Sequence changes in a minibinder against a Gemmatimonadota HPt domain-containing protein

The target is an HPt domain-containing protein from Gemmatimonadota, modelled with this sequence: MAVKLTSRQQAQLQWLQLLPPKFDRIFRVVEQLSTQQADDVQLRGLARMLDELKAQASGLGIGALADTFGYMGMLMRRGGGHQLKVRGLRELLVGAKINYEGALRSASEEIRVEGDGTNPTPSP

The starting binder has this sequence: MSEEEEFKLFIKRLFKKMRADELENAIEAMERYLESPDIPPEERKFVEELVEFARNLLERRRQ

Predicted complex (target, then binder):
């Protein structure tokens, strides 16, 4: 089947395909936080998931996602405003979805044969 | 500065660190995100502002 896919490309694509359910989970916890129905166990669980997602994205070389999940995790641990956390998590989740789509495009366009292709998009 | 600007600034900083090809992919992803009919109006406005910023950033780098 995947005669042209490297192990790295397979790992990136497989991992990215697991993200939509995780985005849904993040959204649900954020909405529970917005209605003050999220307890500490749920919030700690979300923070751990974000830390794991950051580490996974970093290990796969998807830096924009790693940075975004990292910031979300730090926001979860920040003291202070409830409204700020809810708003920030909502906006960072949109950013994560955008970076997810960009990463999918990059992983699907990654050319295994650099000398055979025509033109990377060179931009200094 | 308002709290809303903090998160926009973070994403803008991500864009500033990107190579031009990465930034072009992010712009295309944002444009596809905006094609969905189910986007809440506030998310649409947020993403539209990011697209404008990213396009201006690319244009400035070419000068």

All structures and effects of substitutions described here are inferred from computational predictions, not measured.

(1) The E4T/E43M variant is predicted to bind far less tightly than the starting design. Originally, binder E4 in helix 1 grazes target R87 and E91, and binder E43 in helix 3 rests against target V94. The variant cannot be placed reliably on the target, so contacts cannot explain the loss, and the starting design is kept.

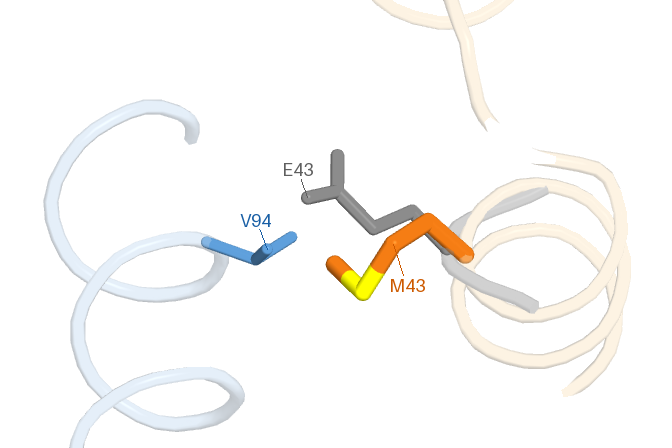
E43M laid onto the earlier pose beside target V94, with the old side chain gray, the new one orange and target residues blue. Only one of the repeated predictions is pictured each time, with dashes for its possible hydrogen bonds; the description keeps to bonds found in a majority of the models.

(2) The predicted affinity of F7R/I11F is far higher than that of the starting design. In helix 1, R7 keeps the phenylalanine's contacts with target Y71, G88 and L92, gives up L75 and L84, and forms a salt bridge with E91. Binder I11 only brushes the target, whereas the larger F11 lies against target T68, L92 and G95. Charge pairing and fuller packing may both contribute, and both substitutions are carried forward.

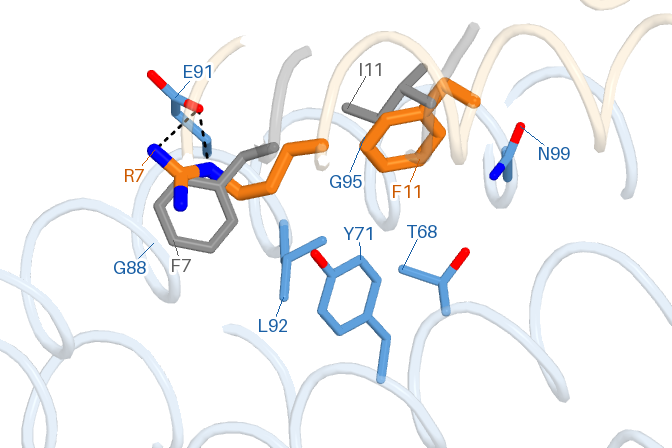
F7R/I11F among target T68, Y71, G88, E91, L92 and G95.

(3) The modelled consequence of N25Q/F46Y is much weaker binding than in the best design so far. Beforehand, binder N25 in helix 2 touches target G102 and R105 and hydrogen-bonds to S106, while binder F46 in helix 3 meets target E91. Each side chain grows only a little, yet no dependable complex emerges, leaving the cause unresolved.

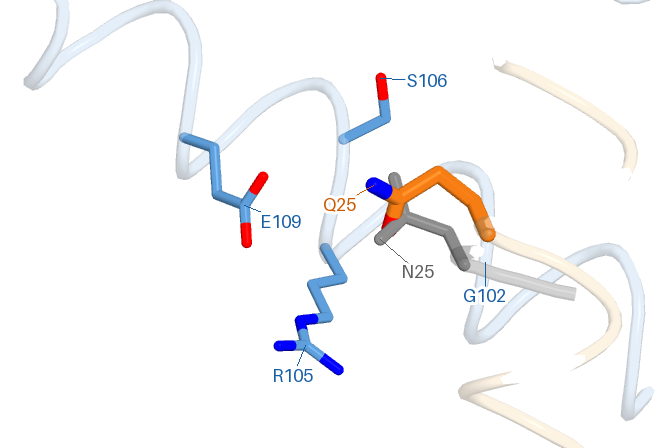
N25Q near target G102, R105, S106 and E109.

(4) A26V/E28D greatly reduces predicted target engagement relative to the best design so far. Binder D28 loses the glutamate's salt bridge to target R105, and the binder shifts, moving the light contacts of position 26 from target I98 and G102 to E91 and V94. A branched valine may not fit where alanine does, although this pair does not separate the two effects.

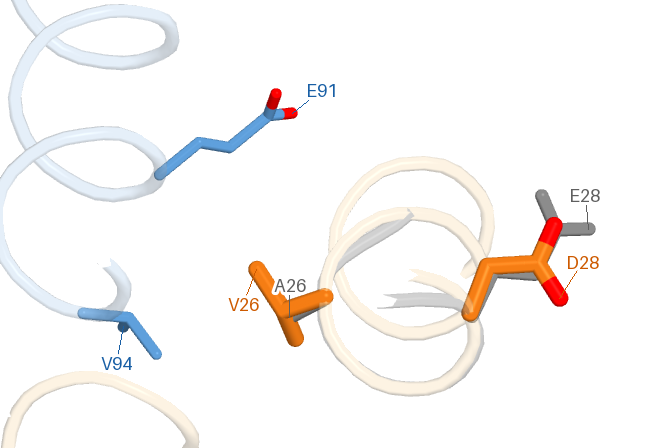
A26V/E28D with target E91 and V94, the old binder laid onto the new pose.

(5) The N25G/E35A variant is expected to bind more tightly than the best design so far. Binder G25 gives up the hydrogen bond to target S106, but binder D21 now reaches target S106 and E109, and binder E22 reaches target G102. Removing the side chain may let this end of helix 2 settle closer. Binder position 35 makes no lasting contact in either form, though an indirect effect is possible. Both substitutions are carried forward.

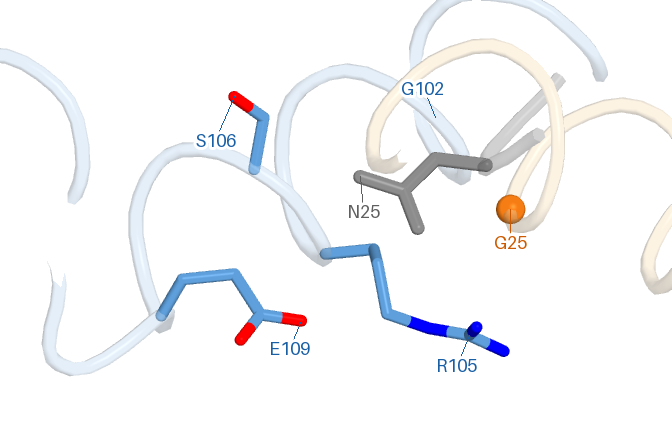
N25G near target G102, R105, S106 and E109.

(6) The computed affinity of R7V/R32M is far lower than that of the best design so far. Binder V7 retains only target L92, losing Y71, G88 and the salt bridge to E91. Binder M32 touches target R105 but cannot replace the arginine's salt bridge to target E101. The removal of two charge pairs, along with some packing, plausibly explains the decline.

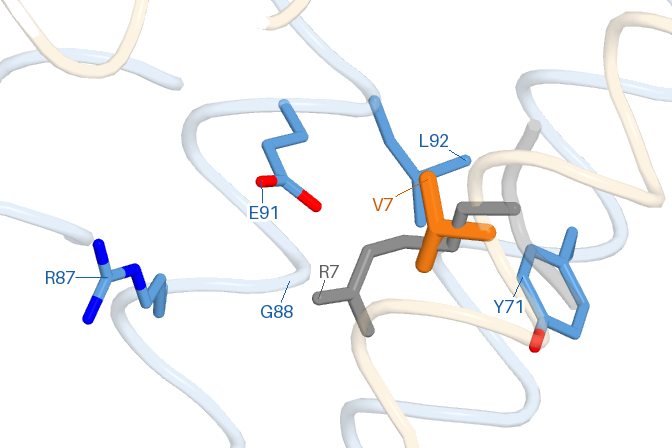
R7V among target Y71, R87, G88, E91 and L92.

(7) The predicted consequence of F10M/F11R is greatly weakened binding against the best design so far. Binder F10 covers target D67, T68 and Y71, whereas M10 meets only L92. Binder R11 holds none of the phenylalanine's contacts, and the binder moves on the target. The two rings probably seat helix 1 in a way that a flexible methionine and a charged arginine together cannot.

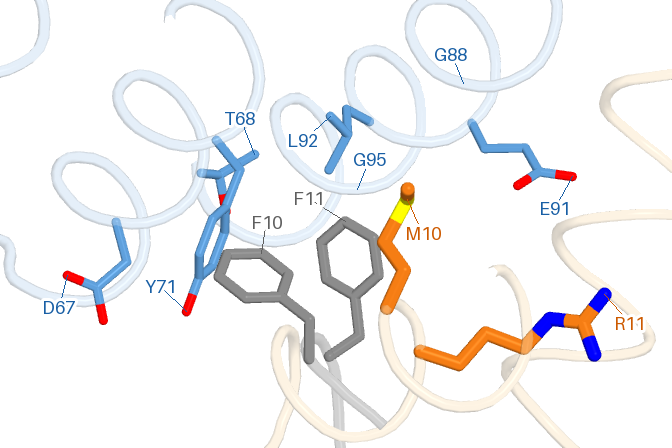
F10M/F11R among target D67, T68, Y71, L92 and G95.

(8) With L14W/F46Y, modelled engagement falls far below that of the best design so far. Binder L14 lies against target A64 and D67, and binder F46 against target E91, but the variant has no trustworthy placement. Tryptophan may be too bulky here, though no reliable contacts confirm this or exclude a cost from the tyrosine.

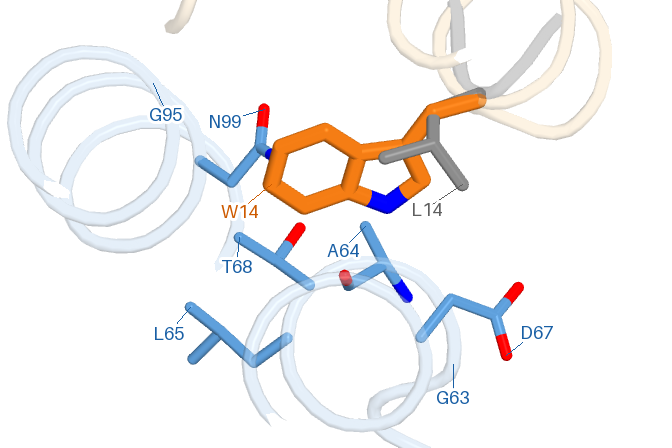
L14W laid onto the earlier pose near target A64, D67, T68 and N99.

(9) The L14N/E43M variant is predicted to bind more tightly than the best design so far. Binder N14 keeps target A64, releases D67 and gains a hydrogen bond to N99, suggesting that a compact amide suits this site. Binder E43 by now only skims target R90 and V94, whereas the uncharged M43 rests on E91 and V94. Both substitutions are carried forward. E43M also appears in variant 1, so it is at least tolerated in this different setting.

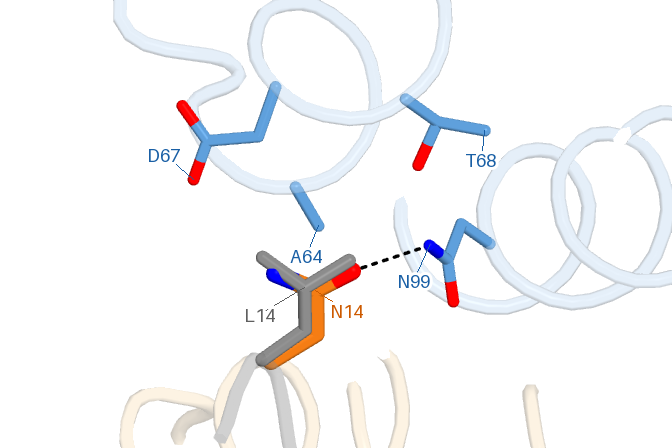
L14N near target A64, D67, T68 and N99.

(10) The expected affinity of E6A/D21P is about the same as that of the best design so far. Binder position 6 only grazes target Y71 in either form. Binder P21 loses the aspartate's hydrogen bond to target S106, but touches target E109 without a repelling negative charge. These effects may cancel, and neither substitution is kept.

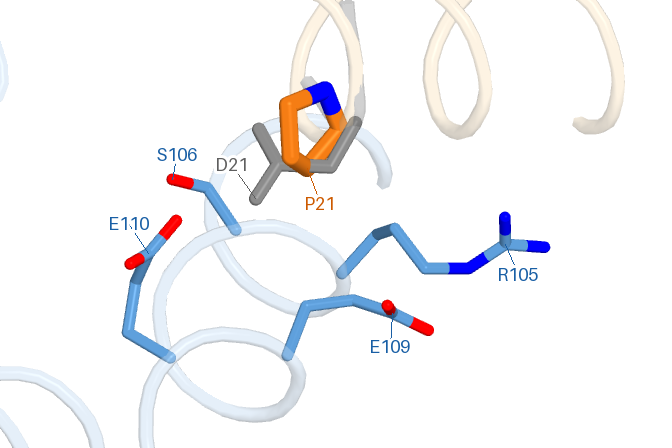
D21P near target R105, S106, E109 and E110.

(11) The computed result of M30W/V47I is much weaker binding than in the best design so far. Binder W30 keeps target I98, adds G95 and hydrogen-bonds to N99, while binder position 47 trades a faint contact with target V94 for one with I98. However, binder N14 loses its bond to target N99, and binder F11 loses target T68. The large indole seems to gain its contacts at the expense of helix 1.

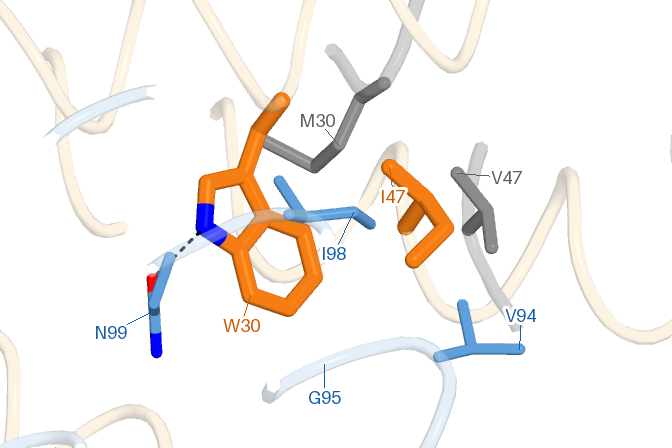
M30W/V47I near target V94, G95, I98 and N99.

(12) E22N/G25M sharply reduces predicted engagement relative to the best design so far. Binder E22 sits against target G102 and S106, whereas N22 only brushes R105 and S106. Binder M25 gains packing on target E101 and R105, but binder D21 loses its hydrogen bond to target S106. A long side chain at position 25 may hold helix 2 away, which would also fit variants 3 and 5.

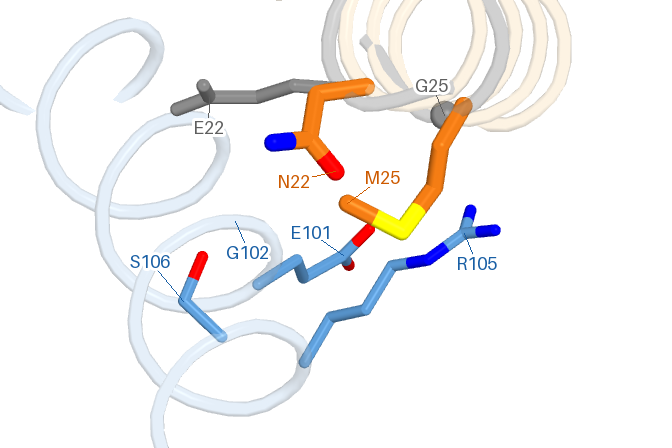
E22N/G25M with target E101, G102, R105 and S106, the old binder laid onto the new pose.

(13) The N14P/E24A variant is modelled as binding far less tightly than the best design so far. Binder P14 still touches target A64 but lacks the hydrogen bond to N99, and binder A24 loses the glutamate's salt bridge to target R105. Proline may also distort helix 1, since it has no backbone amide hydrogen to donate.

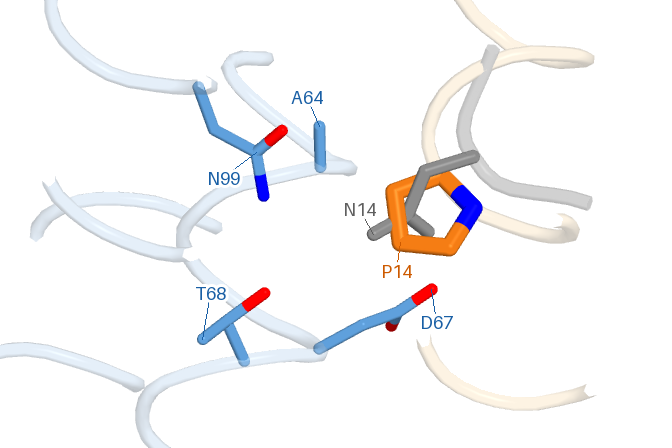
N14P near target A64, D67, T68 and N99.

(14) The predicted affinity of E4A/A26K is far lower than that of the best design so far. Binder A4 removes a negative charge near target E91, which would ordinarily help. Binder K26 presses on target I98 and N99, where alanine only skims I98 and G102, and binder N14 loses both target A64 and N99. Together with variant 4, this suggests crowding at position 26, although a cost from replacing binder E4, also changed in variant 1, remains possible.

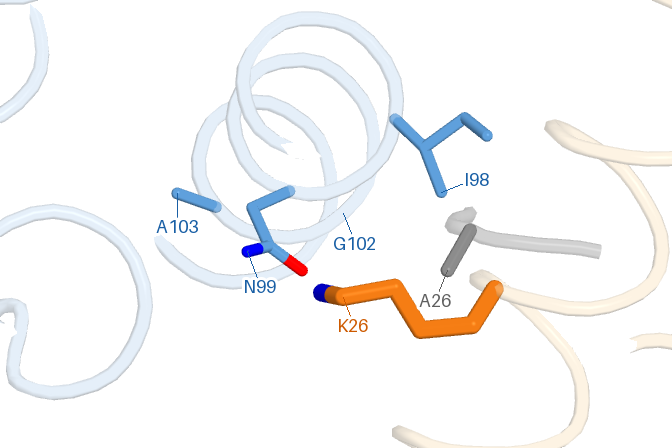
A26K near target I98, N99, G102 and A103.

(15) The expected consequence of E22Y/E28D is binding preserved at about the level of the best design so far. Binder Y22 keeps target G102 and S106, adds A103 and hydrogen-bonds to N99, including its backbone. Binder N14 loses its own bond to that residue, perhaps offsetting the gain. Binder D28 retains the salt bridge to target R105, making A26V the likelier cause of the loss in variant 4. Neither substitution is kept.

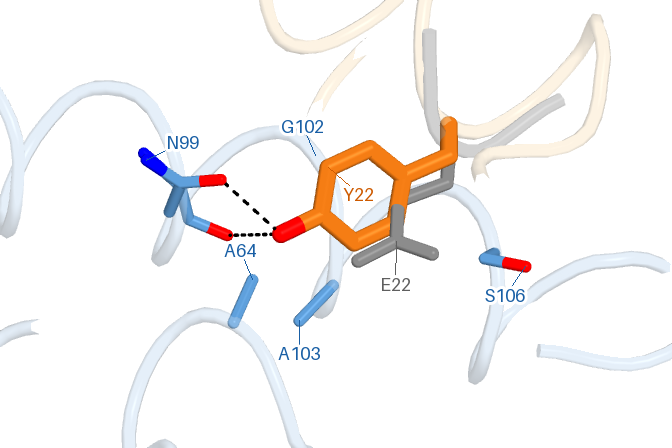
E22Y near target A64, N99, G102, A103 and S106.

(16) R32H/F46Y reduces computed engagement relative to the best design so far. Binder H32, shorter than arginine and mostly neutral, loses the salt bridge to target E101, while binder Y46 meets target E91 as phenylalanine does. The lost charge pair is the more visible explanation, but all three variants containing F46Y fare worse, so the added hydroxyl may also carry a cost.

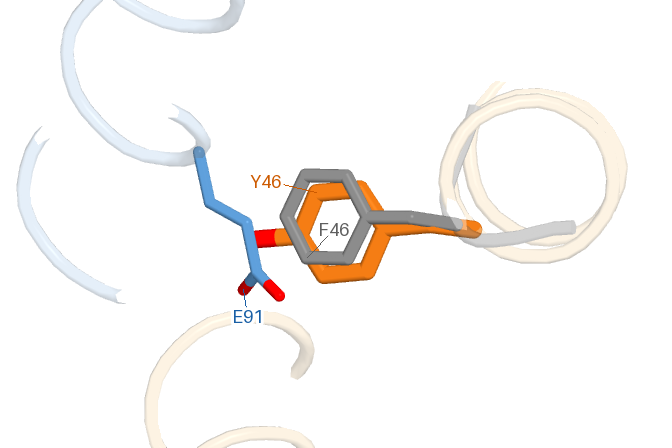
F46Y beside target E91.

The best design overall is variant 9, which carries F7R/I11F/L14N/N25G/E35A/E43M. It has a confidently modelled interface and is predicted to bind far more tightly than the starting design. Its sequence is: MSEEEERKLFFKRNFKKMRADELEGAIEAMERYLASPDIPPEMRKFVEELVEFARNLLERRRQ

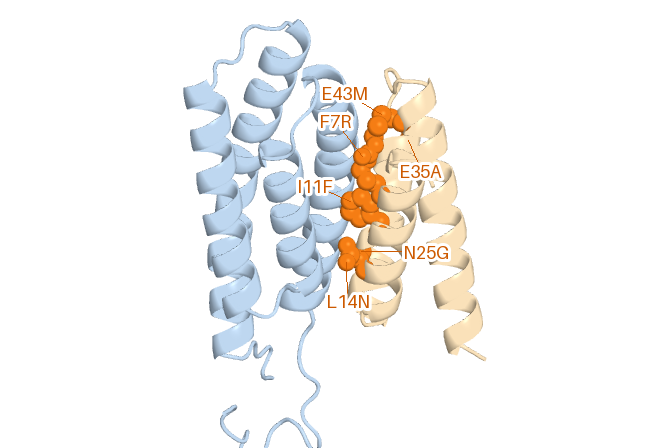
The whole final complex, with the target pale blue, the binder pale orange and side chains that differ from the start as orange spheres.

The predictions favor a binder whose first helix offers aromatic rings at positions 10 and 11 to the target surface around T68, Y71 and L92. Beside them, they favor an arginine at 7 to pair with target E91 and a compact hydrogen-bonding residue at 14 for target N99. Helix 2 appears to need very small residues at 25 and 26, opposite target G102, with acidic residues at 24 and 28 for target R105 and an arginine at 32 for target E101. Methionines at binder positions 30 and 43 cover target I98 and V94.

Because every variant changes two residues, these preferences remain inferences. With that limit, the predictions disfavor added bulk at binder positions 14, 25, 26 and 30, proline at 14, removal of the paired rings or of the arginines at 7 and 32, and possibly tyrosine at 46.